A leucine flanked by acidic residues sat in the middle of the largely helical site on the target, the anti-sigma F factor from Sphingomonadales. The design set against it was a 66-residue minibinder.

Target sequence: MAEPAVFSCAARLEEVERLAAHLRRCGAALHVDNVAMIDLELALVEAANNIVLHGYAGRGDGTIGLTVDRLGDVLIMELRDGGVPIPSSVLSAHLPPSLDAESGRGIAIIRSCIDEVGYSQEGGVNVLRLAKHLPKPPAA

Starting binder: MRPLTKAQSNFFDRHSDGSFYDGFTADEIRKLLARIKKVAKYSEYYREVYEAIKDPLEEIIREKEQ

Folding the sequences together gives this model.
Amino acid sequence: MAEPAVFSCAARLEEVERLAAHLRRCGAALHVDNVAMIDLELALVEAANNIVLHGYAGRGDGTIGLTVDRLGDVLIMELRDGGVPIPSSVLSAHLPPSLDAESGRGIAIIRSCIDEVGYSQEGGVNVLRLAKHLPKPPAA
Amino acid sequence: MRPLTKAQSNFFDRHSDGSFYDGFTADEIRKLLARIKKVAKYSEYYREVYEAIKDPLEEIIREKEQ
Repeated sequence: MAEPAVFSCAARLEEVERLAAHLRRCGAALHVDNVAMIDLELALVEAANNIVLHGYAGRGDGTIGLTVDRLGDVLIMELRDGGVPIPSSVLSAHLPPSLDAESGRGIAIIRSCIDEVGYSQEGGVNVLRLAKHLPKPPAA
Repeated sequence: MRPLTKAQSNFFDRHSDGSFYDGFTADEIRKLLARIKKVAKYSEYYREVYEAIKDPLEEIIREKEQ
């Protein structure tokens, strides 16, 4: 019953493509439409880049975990890391661009691609939840 | 100056390949271009991607709409 699409990589920029490739495989298996897949990949790459650059300060000594799930017409990505948590004020709908120009720009990209952003900590592990509402199929 | 990551390079390669769009409608390609244009405001890399793919994708849109 538990068939989670759990995938992990080292927290390095060159490894982010492995997360993106995993997302593309999951999206195909979950029948995610073409336009939603673009938004999901853009958001994933920016989220992972933020974790590498700010959560781990660009060092390669941590990991990023990714799960991809579909609950009805909602595609949910969760990114897990053990780095420095993102302050909740940074995740608000009106992120200050001057906090860190690259960090604020990445969050703006995520917010432009994703419908719901959640952030929590579970036993010292940060969990970033990105939910995208998928278009309903006709005749459903 | 950050170097181009593999994820960024592969994103460009995939989206510059005309055959990638065989399963897209013209409207889906328009939405894709609009989304990349939107994020290009926040990223020099996606600005370069947008500039590289805009004209070829507009040609594909024209072909699909005939």

All structures and changes in binding described here were computed, not measured. Each trial edited the running best, and its edits were carried forward only where stated. Target residues are marked as such, and all others belong to the binder.

## Trial 1: R35L+Y42V

Both edits fell in helix 2, where R35 formed a salt bridge with target D39 and Y42 lay against target R105, A108 and I109. For R35L+Y42V, predicted binding to the target was lower. The variant could not be placed reliably, leaving its contacts unknown. Losing either the charge pair or the broad aromatic surface could have been responsible.

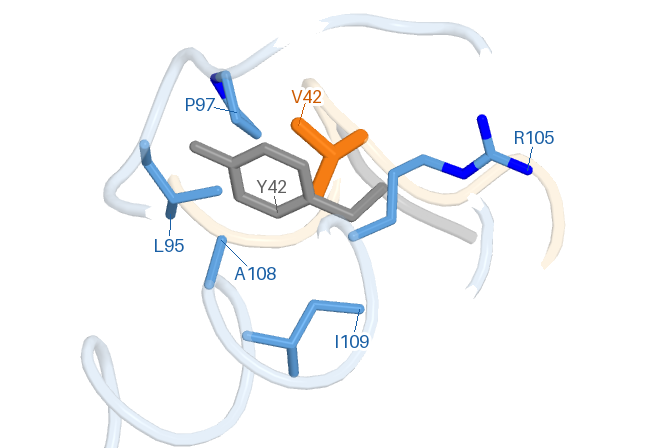
Y42V near target R105, A108 and I109, with the old side chain in gray, the new one in orange and target residues in blue. Only one of the repeated predictions is pictured each time, with dashes for its possible hydrogen bonds; the discussion ignores those that don't recur across predictions.

## Trial 2: A7E

The small A7 in helix 1 rested against target V16 and E17. The computed effect of A7E on binding was neutral. The glutamate touched target V16 and V45, so the longer side chain seemed to be accommodated, exchanging one contact for another without a net gain.

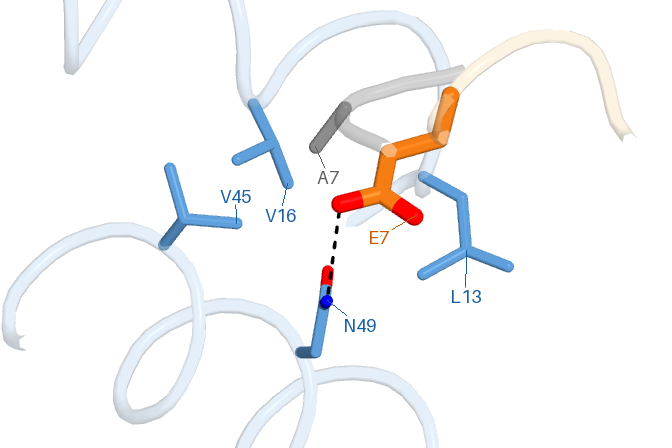
A7E near target L13, V16, V45 and N49, with the old binder laid onto the new pose.

## Trial 3: F24W+K41Q

F24, in a loop, touched target N34, while K41 in helix 2 had no consistent partner. For the F24W+K41Q variant, predicted affinity improved greatly, and it became the running best.

W24 reached target I38 as well as N34. Q41 settled against target P97 and made a backbone-to-backbone hydrogen bond with target S98, although E28 lost its hydrogen bond to target N34. The larger ring may have covered more nonpolar surface, and the backbone bond may have secured another edge of the interface. Neither edit was tested alone.

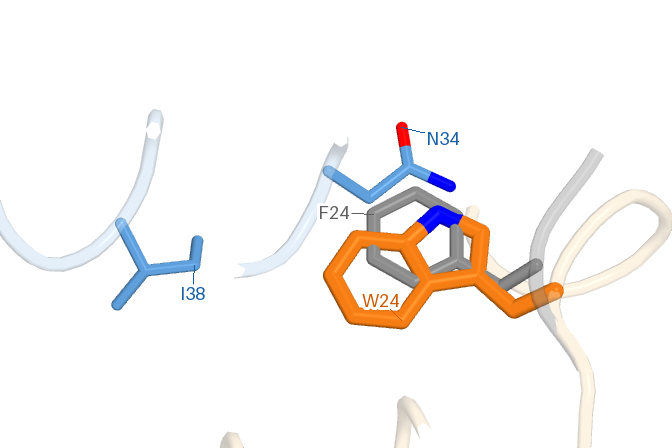
F24W beside target N34 and I38.

## Trial 4: N10L+E28R

N10 in helix 1 hydrogen-bonded to target E17, and E28 in helix 2 leaned on target V35. In terms of modelled binding, N10L+E28R was a step backward from the running best. L10 still touched target E17 but could not hydrogen-bond to it, while R28 added a salt bridge to target D33. W24 lost contact with target I38, as did Y42 with target R105. These losses apparently outweighed the new charge pair.

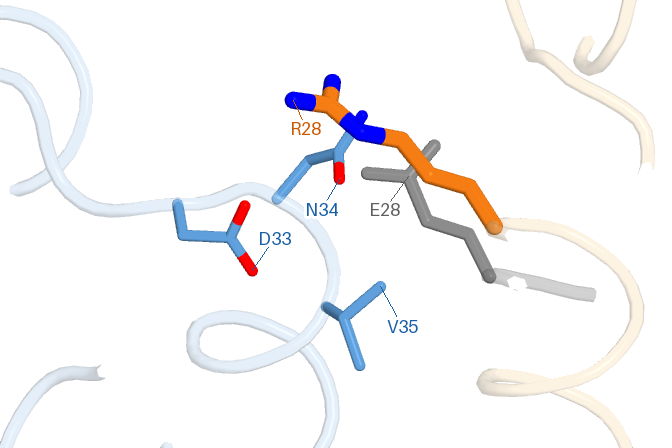
E28R near target D33, N34 and V35.

## Trial 5: M1Y+Y42E

The terminal M1 only grazed target E102, whereas Y42 covered target R105, A108 and I109. With M1Y+Y42E, binding was predicted to be lower. Y1 found no lasting contact, and E42 kept target A108 and I109 but did not pair with target R105. A carboxylate probably suited this nonpolar patch less well than a ring, though a cost from M1Y could not be excluded.

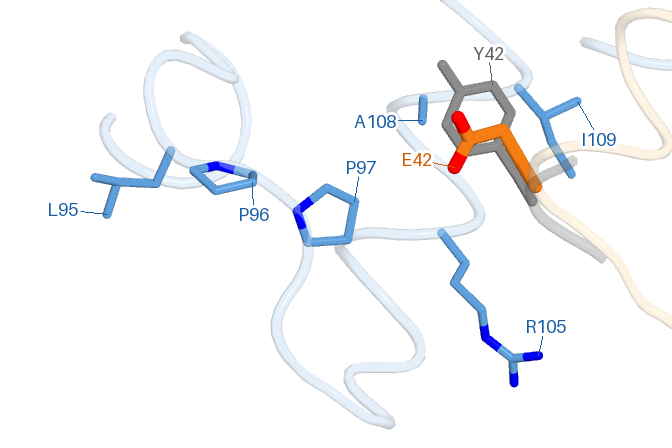
Y42E near target P97, R105, A108 and I109.

## Trial 6: R35H

In the running best, R35 bridged to target D39, touched target L42 and C113, and hydrogen-bonded to the backbone of target S112, despite the nearby positive charge of target K132. R35H had an unfavorable effect on predicted binding. H35 touched target V35 and hydrogen-bonded to target D39, and K38 took up a bond to the target S112 backbone. Shorter and mostly uncharged, histidine likely could not replace arginine's salt bridge and reach.

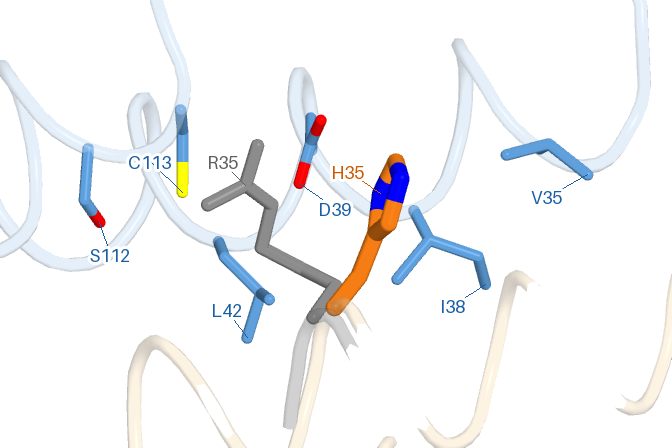
R35H among target V35, D39, L42, S112 and C113.

## Trial 7: L32K+R35L

L32 in helix 2 made a hydrophobic contact with target I38, one turn from the bridge between R35 and target D39. For the L32K+R35L variant, computed affinity declined sharply. K32 had no stable partner, and V39 came off target L42. L35 lay against target I38, D39, L42 and C113 but offered no charge to the aspartate. Giving up a nonpolar contact and a salt bridge together probably explained the size of the drop.

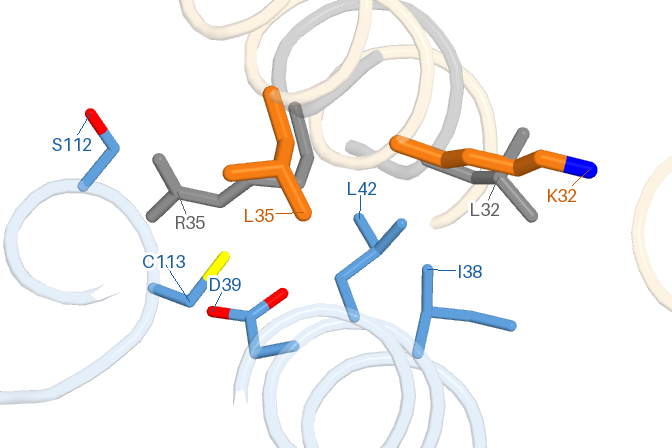
L32K+R35L near target I38, D39, L42 and C113.

## Trial 8: A7R

A7 now nestled among target V16, E17 and V45. For predicted binding, A7R was a setback relative to the running best. R7 retained only target V45, and T5 left target L13, although R14 gained a salt bridge to target E17. Since glutamate had been tolerated here in the starting design, the trouble was probably arginine's still greater length or its positive charge.

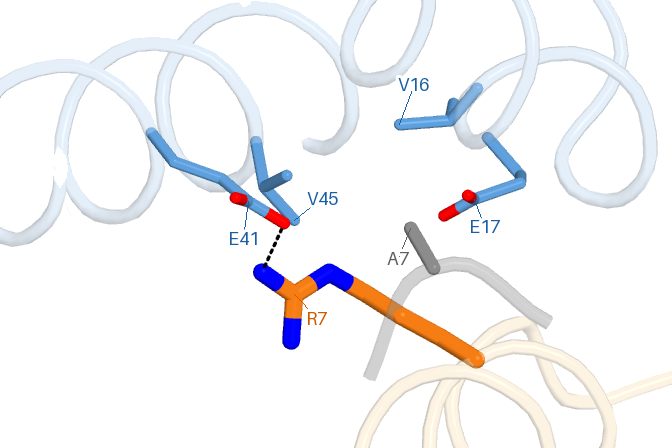
A7R near target V16, E17, E41 and V45.

## Trial 9: K6N

K6 in helix 1 brushed target E14 and E17. For K6N, modelled binding to the target was steady. N6 rested on target E14, and E28 recovered its hydrogen bond to target N34. The lysine's loose approach to the two glutamates had apparently contributed little that asparagine could not replace.

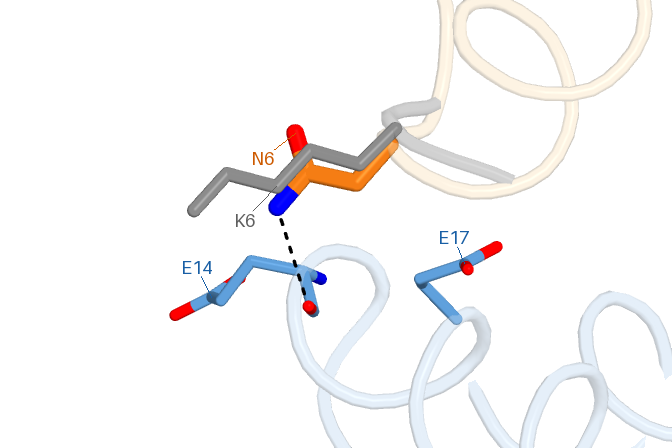
K6N beside target E14 and E17.

## Trial 10: E44H

E44 in helix 3 had no regular contact with the target. The expected effect of E44H on binding was neutral. The histidine reached target L99, but this contact at the rim of the site may have been too exposed to add much.

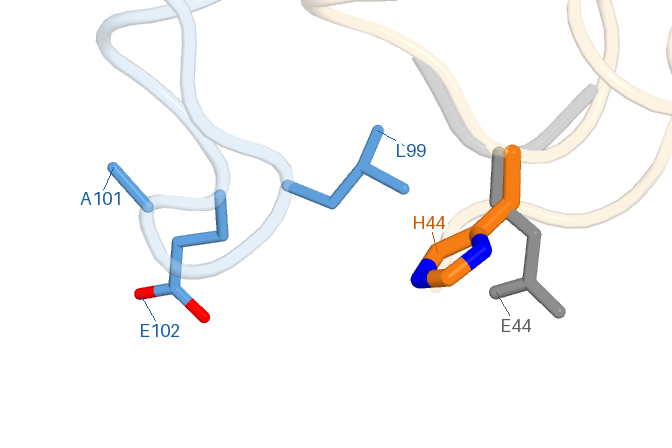
E44H near target L99, A101 and E102.

## Trial 11: F11H+K38N

F11 in helix 1 pressed against target E41 and L42, the central leucine, while K38 in helix 2 touched target S112. For the F11H+K38N variant, predicted affinity fell steeply. H11 only skimmed target E41, and N38 scarcely reached target S112. Along helix 1, A7, R14 and H15 lost target V16, R24 and I38, respectively. That pattern suggested the smaller, more polar ring seated the helix poorly, though the two edits were not separated.

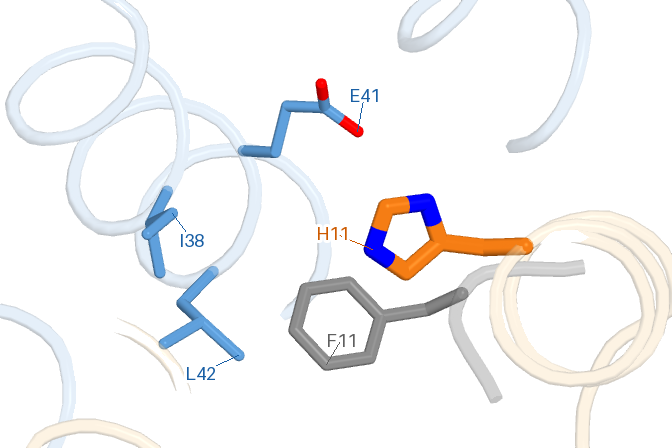
F11H near target I38, E41 and L42.

## Trial 12: R14N+R35L

R14 in helix 1 formed a salt bridge with target E41 while lying against the like-charged target R24, and R35 paired with target D39. In terms of computed binding, R14N+R35L was a large step backward. N14 made no persistent contact, L35 touched target I38, D39 and L42, and V39 lost target L42. The likely cost was leaving two acids on the same target helix without their arginine partners.

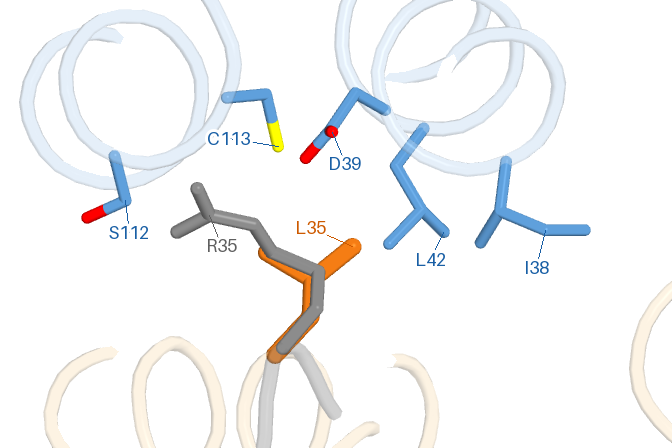
R35L near target I38, D39 and L42.

## Trial 13: K31D+V39R

In helix 2, K31 lay along target V35, and V39 sat against target L42 and I109. For K31D+V39R, predicted binding was far lower. No dependable arrangement of the complex emerged, so contacts could not explain the result. Arginine may have been too long and polar for the hydrophobic patch, and D31 may have been repelled by the target's nearby acids.

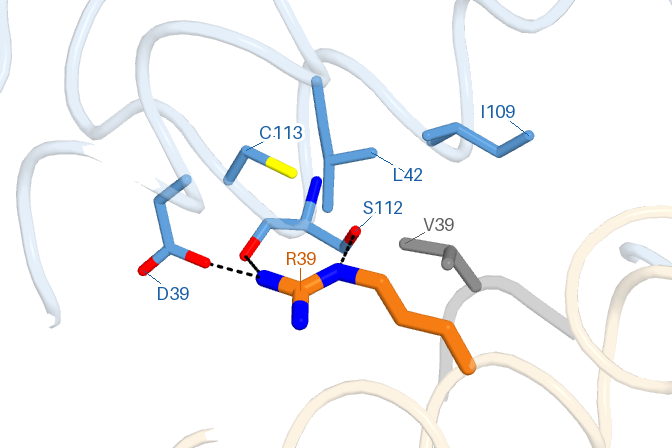
V39R near target D39, L42, I109 and C113.

## Trial 14: N10S

N10 both touched target E17 and hydrogen-bonded to it. The modelled effect of N10S on binding was favorable, and the edit joined F24W+K41Q in the running best. S10 preserved both interactions. Elsewhere, E28 regained its hydrogen bond to target N34 and Y46 reached target I109, while T5 left target L13. Making the same bond with a shorter side chain may have let the binder settle better, though these shifts also appeared in variants that gained nothing.

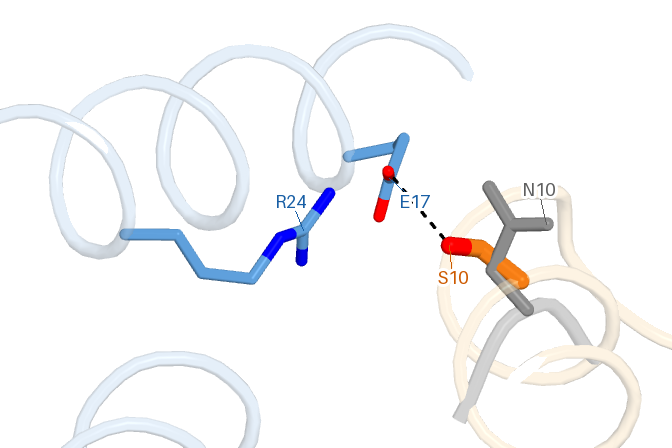
N10S near target E17 and R24.

## Trial 15: F11E+E28M

F11 rested on target L42, while E28 touched target V35 and hydrogen-bonded to target N34. For the F11E+E28M variant, expected affinity declined severely. The binder's placement was too uncertain to assign contacts. A glutamate facing target L42, beside the negative target E41, was a plausible cause, but methionine also removed the hydrogen-bonding carboxylate at position 28.

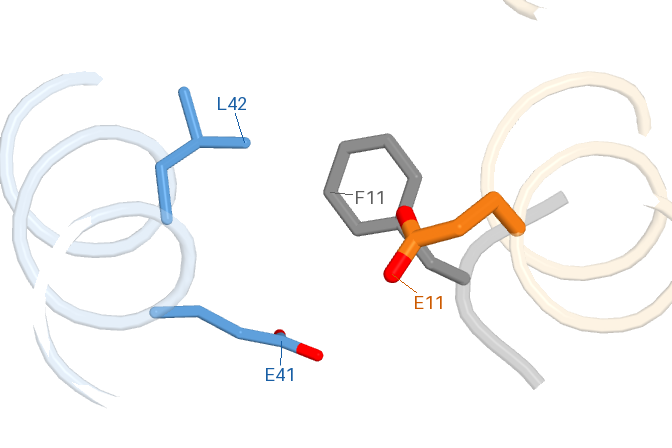
F11E near target E41 and L42, with the variant laid onto the earlier design's pose.

## Trial 16: S9Q+F11I

S9 in helix 1 had no settled target contact, while the nearby F11 met target L42. In predicted binding, S9Q+F11I fell far behind the running best. Q9 stayed clear of the target, and I11 made only glancing contact with target E41, L42 and V45. A new hydrogen bond from Y46 to target E46 did not compensate. Although hydrophobic, the branched isoleucine probably lacked the ring's reach and flat face.

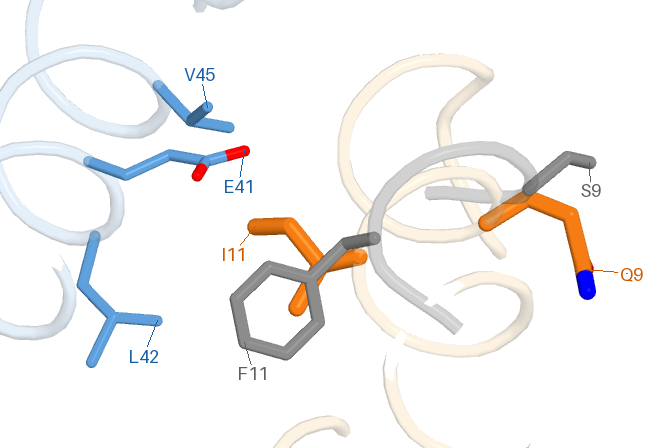
S9Q+F11I with target E41, L42 and V45.

## Trial 17: S9Q

This trial changed only S9, which had no partner on the target. For S9Q, computed binding was essentially unchanged. Q9 likewise found no partner, and K38 slipped off target S112 at no evident cost. This pointed to F11I as the source of the previous trial's loss.

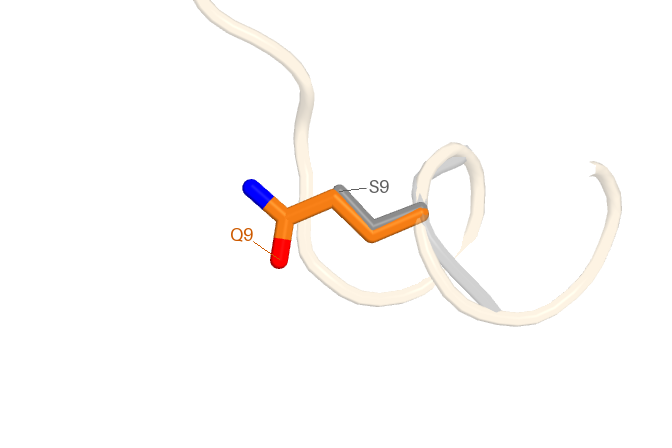
S9Q, with no target residue close enough to be drawn.

## Trial 18: F11I+K38Q

Before these edits, F11 contacted target L42 and K38 contacted target S112. The predicted effect of F11I+K38Q on binding was strongly unfavorable. I11 touched target E41 instead of the leucine, and Q38 hardly met target S112. The hydrogen bonds from S10 to target E17 and from E28 to target N34 disappeared, and V39 left target L42. T5 regained target L13 and Q8 bonded to target E46, suggesting that the binder had shifted without its aromatic anchor.

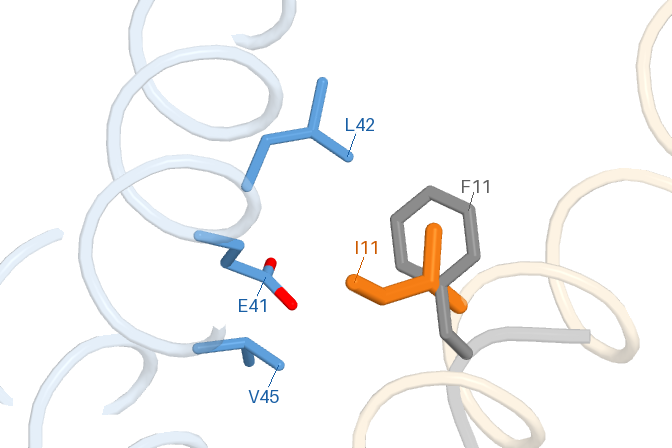
F11I near target E41, L42 and V45.

## Trial 19: K38Q+V49L

K38 lay against target S112, and V49 in helix 3 made no sustained target contact. For the K38Q+V49L variant, modelled affinity held steady. Q38 just brushed target S112, and L49 stayed out of the interface. V39 again lost target L42, while T5 gained target L13, F11 gained target E41, and Y42 formed a backbone hydrogen bond with target R105. Unless V49L masked a cost, K38Q was tolerated, again implicating F11I in the preceding loss.

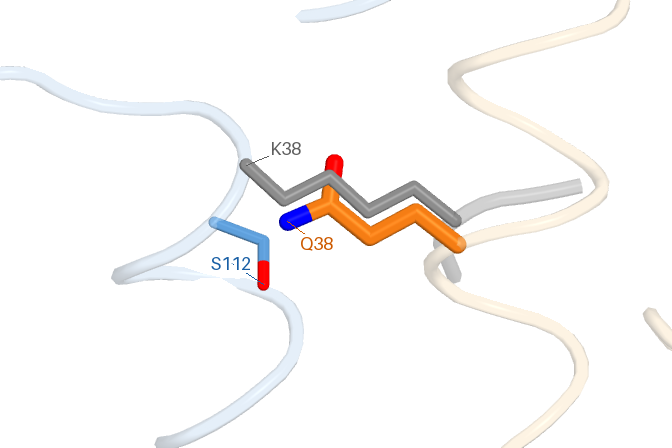
K38Q beside target S112.

## The resulting design

The overall best design carried N10S+F24W+K41Q. It was predicted to bind far better than the start, and its interface was modelled with confidence.

Final binder: MRPLTKAQSSFFDRHSDGSFYDGWTADEIRKLLARIKKVAQYSEYYREVYEAIKDPLEEIIREKEQ

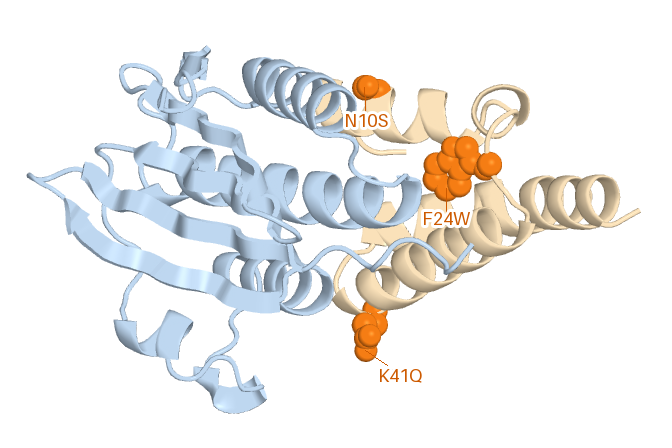
The whole final complex, with the target in pale blue, the binder in pale orange and the side chains of N10S+F24W+K41Q as orange spheres.

The predictions favored hydrophobic cover over target I38, L42 and I109. The clearest preference was for phenylalanine at binder position 11, against target L42: every variant with histidine, glutamate or isoleucine there fared far worse, although each carried a second edit. W24 and L32 covered target I38, while V39, Y42 and Y46 gathered around target I109. W24 and Q41 were favored as a pair, though the contacts first made by Q41 were not evident in the final interface.

Around that core, the predictions favored partners for the target's acids: arginine at 35 for target D39, a small hydrogen-bond donor such as serine at 10 for target E17 and, less certainly, arginine at 14 for target E41. Positions 6, 9, 38, 44 and 49 each tolerated a substitution without benefit. The changes to avoid were replacing F11 or R35, putting arginine at 7 and, on the evidence of paired edits, bringing charge into the hydrophobic contacts at 32, 39 and 42.